The target is the HalOD1 output domain-containing protein from Haloarcula.

Target sequence: MTTSSGGSEGFRVGAGESPGDAVLRCVAAEKGCEVLDLAPLQDTIDVHALDQLFEAPGVEALEFSYEGFDVSVEPDRIYLTEQQ

Starting antibody Fv, numbered sequentially along each chain: VH: DVQLQESGPSLVKPSQTLSLTCSVTGDSNPNNLRSWIRKFPGNRLEYMGFVLYLGYTKYNPSLKSRISITRDTSKNQYYLDLNSVTTEDTATYYCANDNFRYWGQGTLVTVSA VL: DIVLTQSPATLSVTPGNSVSLSCRASQSVSNKFHWYQQKSHESPRLLIKYASTLLSGIPSRFSGSGSGTDFTLSINSVETEDFGMYFCQQFKDESGTFGGGTKLEIK

Backbone model:
Amino acid sequence: MTTSSGGSEGFRVGAGESPGDAVLRCVAAEKGCEVLDLAPLQDTIDVHALDQLFEAPGVEALEFSYEGFDVSVEPDRIYLTEQQ
Amino acid sequence: DVQLQESGPSLVKPSQTLSLTCSVTGDSNPNNLRSWIRKFPGNRLEYMGFVLYLGYTKYNPSLKSRISITRDTSKNQYYLDLNSVTTEDTATYYCANDNFRYWGQGTLVTVSA
Amino acid sequence: DIVLTQSPATLSVTPGNSVSLSCRASQSVSNKFHWYQQKSHESPRLLIKYASTLLSGIPSRFSGSGSGTDFTLSINSVETEDFGMYFCQQFKDESGTFGGGTKLEIK
Repeated sequence: MTTSSGGSEGFRVGAGESPGDAVLRCVAAEKGCEVLDLAPLQDTIDVHALDQLFEAPGVEALEFSYEGFDVSVEPDRIYLTEQQ
Repeated sequence: DVQLQESGPSLVKPSQTLSLTCSVTGDSNPNNLRSWIRKFPGNRLEYMGFVLYLGYTKYNPSLKSRISITRDTSKNQYYLDLNSVTTEDTATYYCANDNFRYWGQGTLVTVSA
Repeated sequence: DIVLTQSPATLSVTPGNSVSLSCRASQSVSNKFHWYQQKSHESPRLLIKYASTLLSGIPSRFSGSGSGTDFTLSINSVETEDFGMYFCQQFKDESGTFGGGTKLEIK
């Protein structure tokens, strides 16, 4: 697995914003569409489990594929790398 | 309310596999993070690992060659397997749900010949 | 290897007085740190998460402070139901290490 940081600082997770909502917001912005235009994130990753993961011992980041991006989620930032 | 109950043998012989079940009731989200923790004689606690949806796990490195945590979502159960036990694995074993918010009552497992 | 050292090992207090329990990490764990209570014949109970966030249902006389390596659990005006063991835990790395515990007992 290769990590990608094709951008500078990635996208900031907002105060009070869940990691799942941040992913939706960032992907929609990057694609230039509305969140409702995206495939349900729940079909790719359980949103509750995503939130729980960062409270588990030793978890600093989670990576998955969504809407044509390699998504890397950290506690305060989201990184998107376009696939292909 | 969420309730957890550990079940399994109370006595295991050295070199065998210790196998425990955690049964979860009242959980509104079956994809909650689920973990095992044990308490040795002398009040020392040790985090063992967790399992998440789709079988994703992370284990305490001290146990990673011997431990397996698995789940059966249809039964709302998850399991601990600890291979090649010794008397030093004698402990009270707890399961926990919703990270560490809800704990089972604990079950004492003695490893003895 | 992140080691958590709790002190004192035993703390004797008269109900009504206030106490502070210390936990020191061998390296920074940021705020990835929890406090637990365990009374005789009971399971551990999560009191405080992320060093300072009090869980719902925990009396307000409990509070947590600290970040990095030095953490403190404070109990203002100790009550008789507060006696028991207190454990700290770091969750920065996969070991999820607990401290050795502090026994809070009646003086």

The structures and effects described here are computed predictions, plausible but never checked by measurement.

The first variant combines heavy Leu33Thr with heavy Asn99Met, and predicted affinity decreases. In the starting design, Leu33 lies against target Gln52 and Ala56 and hydrogen-bonds to Gln52 through its backbone, while Asn99 bonds to the backbone of target Glu55. The variant cannot be placed reliably, so its contacts offer no explanation. The starting design remains the incumbent, the best so far.

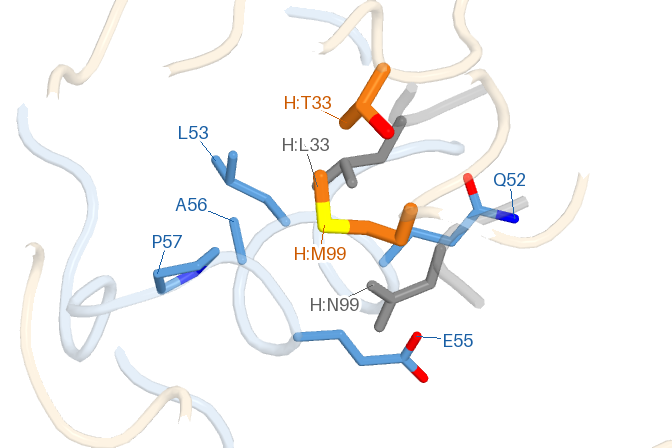
Heavy Leu33Thr and Asn99Met near target Gln52, Glu55 and Ala56, with old side chains gray, new ones orange and target residues blue. Here and below, any dashes link polar atoms that lie close in one sampled model; some don't hold up in repeat predictions, and the text doesn't count them.

Heavy Asn32Thr with light Glu94Met also scores below the incumbent and is dropped. Asn32 hydrogen-bonds to target His48, whereas Glu94 only grazes target Pro57 and Gly58. The shorter threonine might not reach the histidine, but the modelled binding mode is too uncertain to tell.

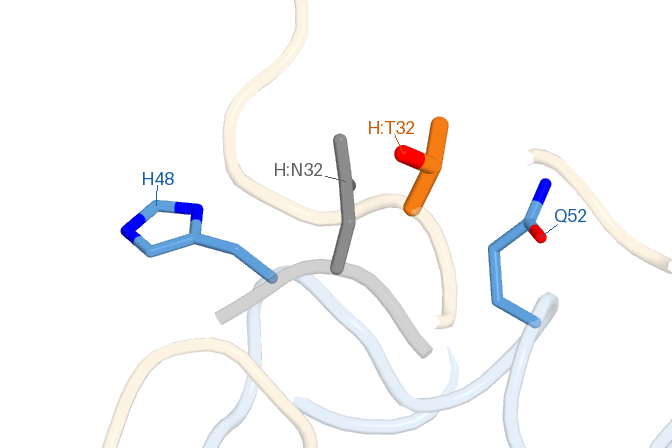
Heavy Asn32Thr beside target His48 and Gln52.

With heavy Asp98Asn and Asn99Gly, both in CDR-H3, the modelled interaction gets stronger. Asn98 keeps the aspartate's hydrogen bond to target Gln52, while Gly99 gives up the contacts with target Glu55. Heavy Asn32 switches its bond from target His48 to Gln52, heavy Leu33 reaches target Leu53, and heavy Phe100 meets target Ala56. Removing a side chain may let the neighbouring residues settle against the target, though neither substitution is tested alone here. This variant becomes the incumbent.

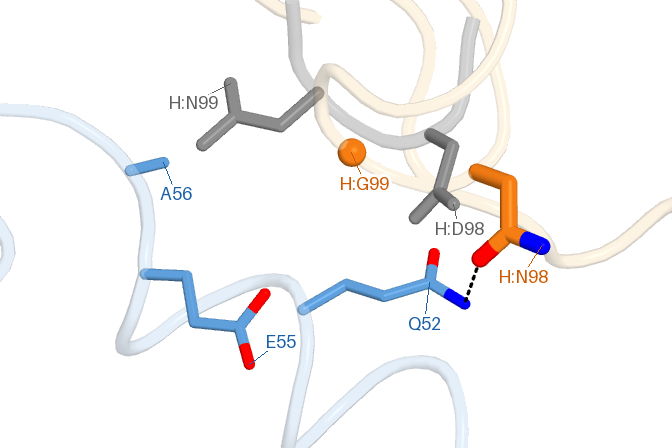
Heavy Asp98Asn and Asn99Gly near target Gln52, Glu55 and Ala56.

Pairing heavy Phe50Tyr with light Asp93Phe makes predicted affinity fall sharply. Phe50, in CDR-H2, rests on a nonpolar patch formed by target Leu53, Ala56 and Val59, and Asp93 makes a main-chain hydrogen bond with target Gly58. A hydroxyl on that patch or a bulky ring beside the target loop could each be costly, but no dependable pose emerges to distinguish them. Neither is kept.

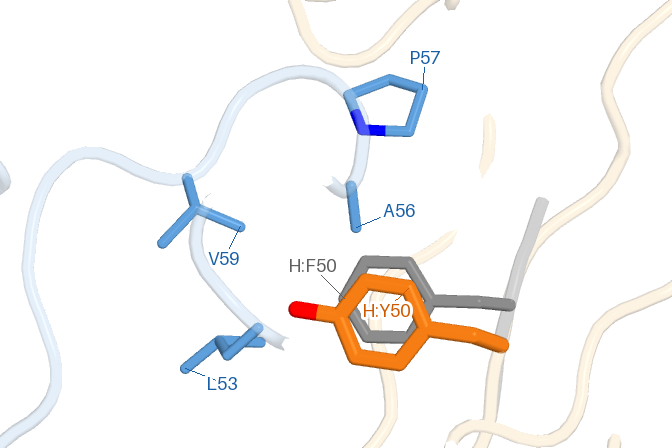
Heavy Phe50Tyr beside target Leu53, Ala56, Pro57 and Val59.

Heavy Phe50Asp, on its own, scores far below the incumbent. The variant's placement is again uncertain, but this time the loss belongs to a single position. Aspartate removes the ring that covers target Leu53, Ala56 and Val59, and would probably bury a charge with nothing to pair with. Phe50 stays.

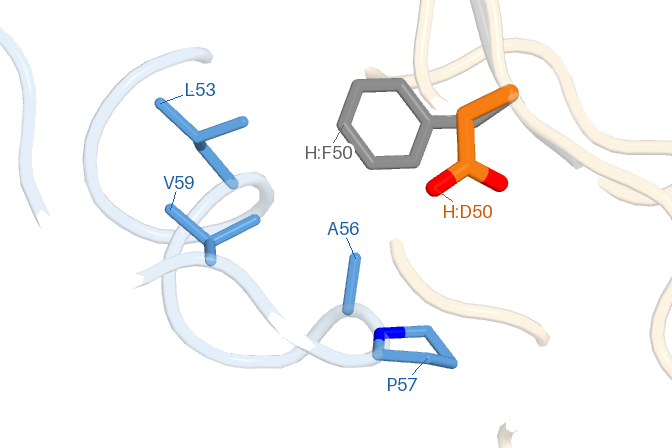
Heavy Phe50Asp, laid onto the earlier design's pose, beside target Leu53, Ala56 and Val59.

Heavy Asn31His leaves predicted affinity essentially unchanged. Histidine preserves the hydrogen bond from this CDR-H1 position to target Asp46. Heavy Leu54 gains contact with target Ile45 and Asp46, while heavy Tyr53 loses its hold on Asp46 and Ala49, so the exchanges may cancel. The incumbent keeps Asn31.

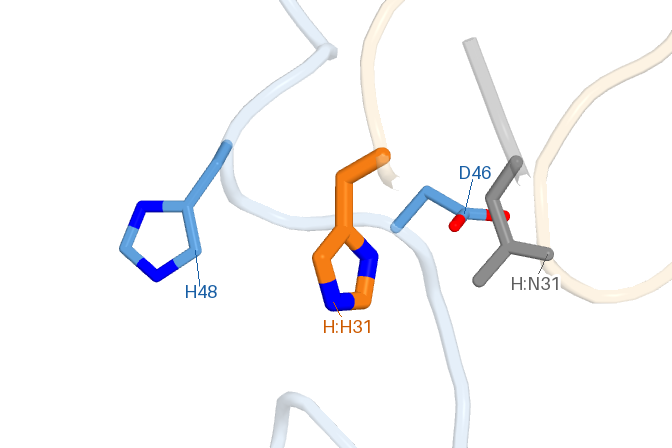
Heavy Asn31His next to target Asp46 and His48.

The modelled interaction gets weaker with light Lys49Leu and light Phe91Leu. Lys49, a framework residue, forms a salt bridge with target Glu55, and leucine has no lasting contact there. Phe91 in CDR-L3 spans target Glu55, Ala56 and Pro57, whereas Leu91 covers only the proline, although its backbone bond to target Gly58 survives. The lost charge pair and the reduced coverage are both plausible causes, and both substitutions are discarded.

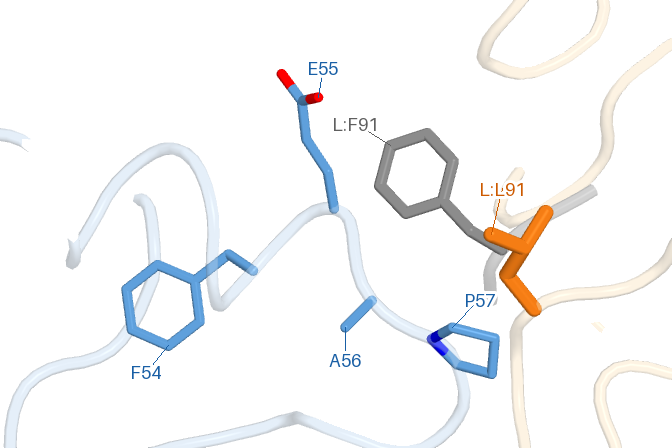
Light Phe91Leu against target Glu55, Ala56 and Pro57.

Heavy Leu52Phe together with light Asp93Gly brings a large increase in predicted affinity. Phe52 retains the leucine's contacts with Ala49 and Leu53 on the target helix and extends to Leu62 on a strand, apparently filling more of the nonpolar surface. Gly93 keeps the main-chain bond to target Gly58, which needs no side chain, and sheds a negative charge near an acidic target. Their separate shares are unknown, and both pass into the new incumbent.

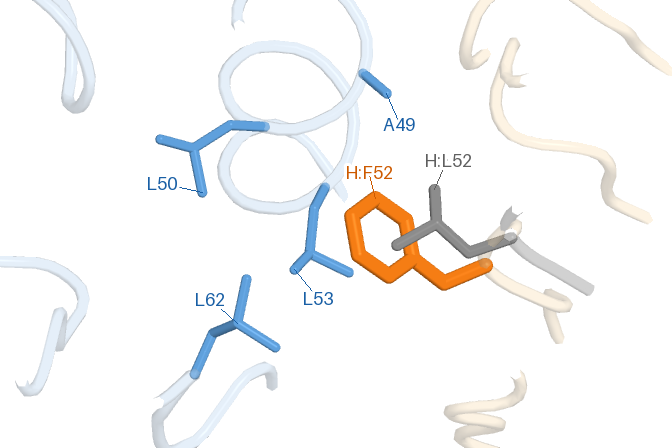
Heavy Leu52Phe among target Ala49, Leu50, Leu53 and Leu62.

Heavy Asn98Arg with heavy Gly99Met is expected to hurt. Arg98 leans on target Gln52 without the asparagine's hydrogen bond. Met99 reaches target Ala56, but heavy Phe100 loses that same residue, and light His34 loses its bond to the backbone of target Glu55. The long side chains seem to displace existing contacts, so the incumbent stands.

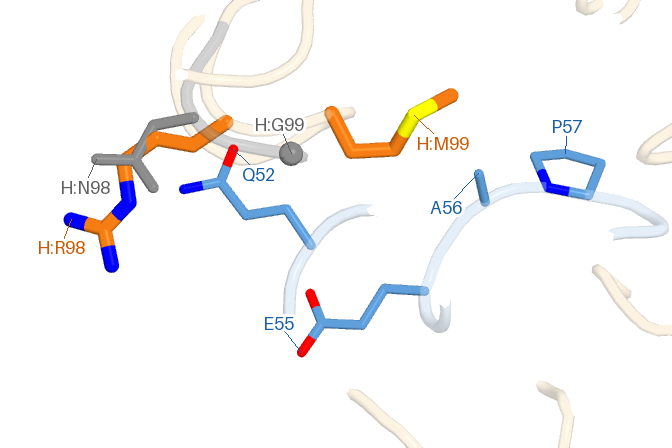
Heavy Asn98Arg and Gly99Met near target Gln52, Glu55 and Ala56.

A variant carrying heavy Tyr56Trp and heavy Asn98Gln scores level with the incumbent. Trp56 adds target Val59 to the tyrosine's contact with Leu53, while Gln98 loses the hydrogen bond to target Gln52 and hardly meets it. The effects may offset each other, or both may be small. Neither is carried forward.

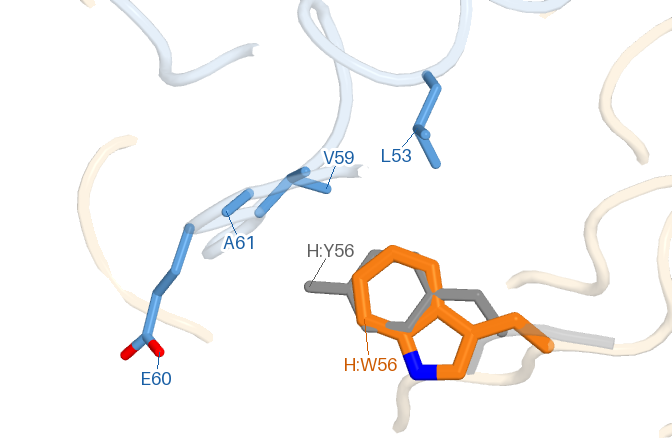
Heavy Tyr56Trp beside target Leu53 and Val59.

Under heavy Phe50Ile and heavy Gly99Ser, the modelled interaction gets much weaker. Ile50 only brushes target Ala56 and leaves Leu53 and Val59, while heavy Phe52 slips off target Leu62. Ser99 gains a hydrogen bond to target Glu55, which does not rescue the pair. Serine's own effect is unresolved, but taken with the tyrosine and aspartate variants, the result suggests that position 50 needs a broad, wholly nonpolar ring. The incumbent is unchanged.

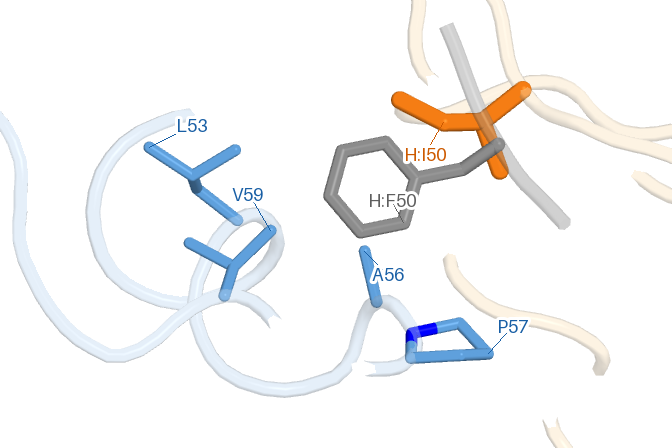
Heavy Phe50Ile facing target Leu53, Ala56 and Val59.

Light His34Tyr plus light Gly96Tyr is expected to hurt badly. Tyr34 loses the histidine's bond to the backbone of target Glu55. Tyr96 presses on target Ala56 and Pro57, where glycine hardly made contact. Across the interface, heavy Asn29 loses its bond to target Asp46, and heavy Asn32 and Leu33 lose theirs to target Gln52. The added bulk may shift the target out of its seat, and the pair is set aside.

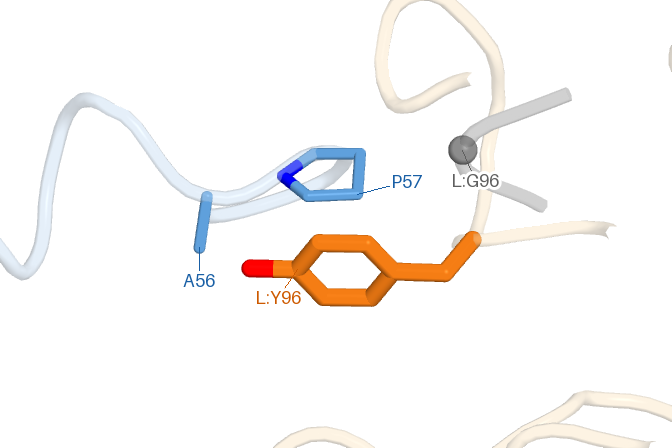
Light Gly96Tyr against target Ala56 and Pro57.

Predicted affinity decreases steeply with heavy Tyr53Asp and heavy Arg101Lys. Asp53 still bonds to the backbone of target Asp46 and touches target Ile45, but it gives up Ala49 and puts a negative charge close to that of Asp46. Lys101, though still positive, does not maintain the arginine's salt bridge with target Glu55. Repulsion and the lost ion pair could both contribute, so Tyr53 and Arg101 remain.

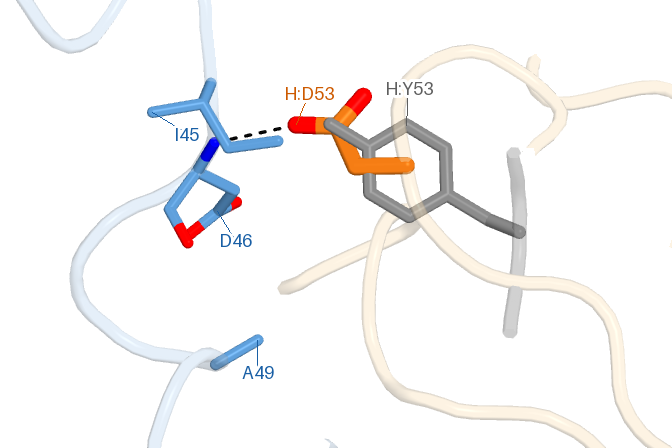
Heavy Tyr53Asp near target Ile45, Asp46 and Ala49.

The single substitution heavy Asn32Tyr scores below the incumbent. Asn32 contacts only target Gln52, whereas tyrosine spreads over target Asp46, His48, Ala49 and Gln52 and hydrogen-bonds to Asp46. Meanwhile, heavy Asn29 and Asn31 lose their own bonds to Asp46. The ring appears to gain its wider footprint at its neighbours' expense, and it is not adopted.

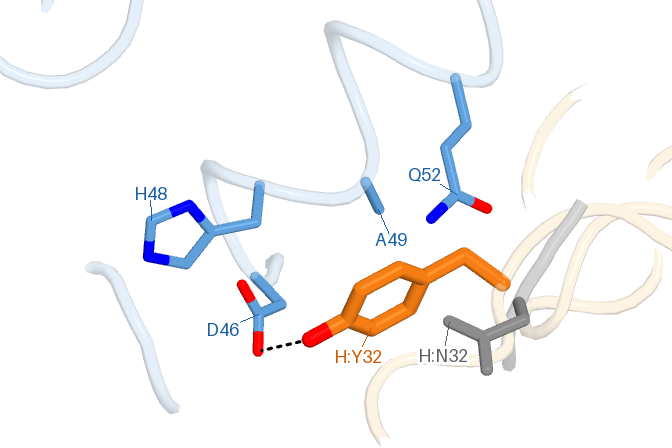
Heavy Asn32Tyr alongside target Asp46, His48, Ala49 and Gln52.

Heavy Asn98Asp, which restores the starting residue, increases predicted affinity. The contacts do not readily explain this: Asp98 loses the hydrogen bond to target Gln52 and scarcely touches it, and the only gain is heavy Lys58 against target Val59. The result hints that the earlier benefit of Asp98Asn with Asn99Gly came from the glycine, although the background has since changed. Asp98 joins the incumbent.

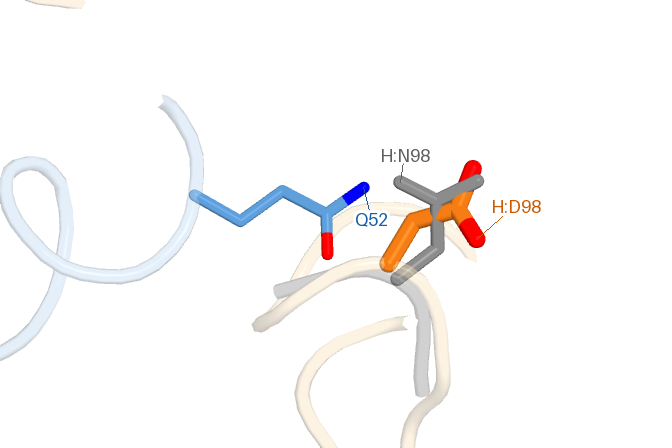
Heavy Asn98Asp beside target Gln52.

Light Lys49Arg makes no appreciable difference to the modelled interaction. Arginine keeps the salt bridge with target Glu55, though not the lysine's close packing against it. Either positive side chain seems to serve here, and Lys49 is retained.

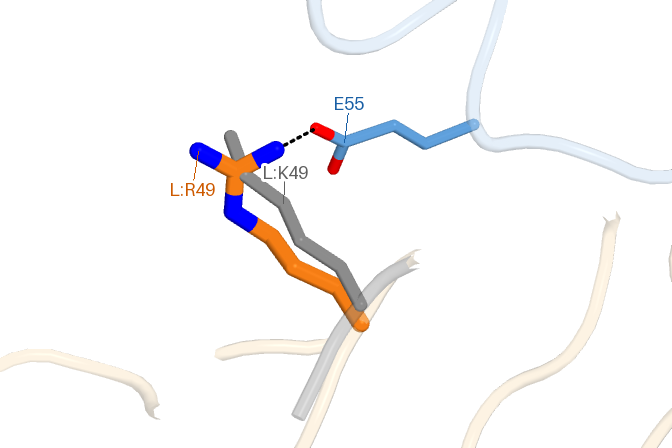
Light Lys49Arg next to target Glu55.

The best design overall is the incumbent formed by restoring heavy Asp98. It differs from the start by heavy Leu52Phe, heavy Asn99Gly and light Asp93Gly. Its predicted affinity is far higher, and its interface is modelled with confidence.

Final sequence: VH: DVQLQESGPSLVKPSQTLSLTCSVTGDSNPNNLRSWIRKFPGNRLEYMGFVFYLGYTKYNPSLKSRISITRDTSKNQYYLDLNSVTTEDTATYYCANDGFRYWGQGTLVTVSA VL: DIVLTQSPATLSVTPGNSVSLSCRASQSVSNKFHWYQQKSHESPRLLIKYASTLLSGIPSRFSGSGSGTDFTLSINSVETEDFGMYFCQQFKGESGTFGGGTKLEIK

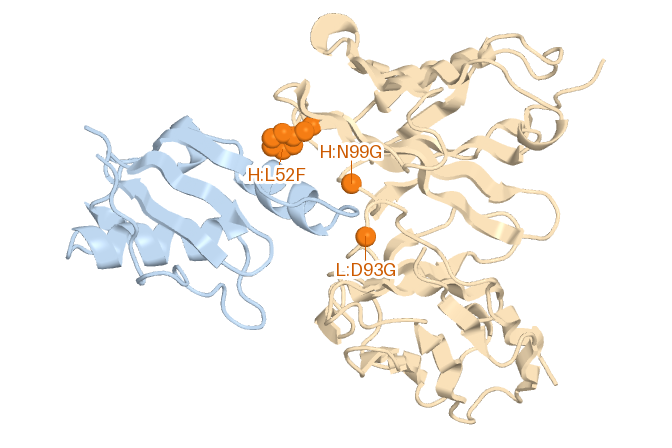
The whole final complex, with the target pale blue, the binder pale orange and side chains that differ from the start as orange spheres.

The predictions favor aromatic cover for the target's nonpolar surface: heavy Phe50 over Leu53, Ala56 and Val59, and heavy Phe52 over Ala49, Leu53 and Leu62. Heavy Phe100 and light Phe91 enclose target Ala56 and Pro57. Position 50 looks especially demanding, since every variant that alters it scores far lower.

Around this core, the model prefers positive and polar partners. Target Glu55 pairs with heavy Arg101 and with lysine or arginine at light 49, and its backbone bonds to light His34. Target Asp76 pairs with light Lys32. Compact amides at heavy 29, 31 and 32 serve target Asp46 and Gln52, with histidine tolerated at 31 and heavy Tyr53 bonding to the Asp46 backbone. Target Gly58 is held through the backbones of light 91 and 93. Heavy 98 scores better as aspartate than as asparagine, and the best design has glycine at heavy 99, light 93 and light 96, though the evidence for those glycines comes from paired substitutions.

The changes to avoid, by these predictions, are a smaller or more polar residue at heavy 50, a negative charge beside target Asp46, loss of the partners of target Glu55, and bulk at heavy 32, heavy 99 or light 96 that gains contacts by displacing those of other residues.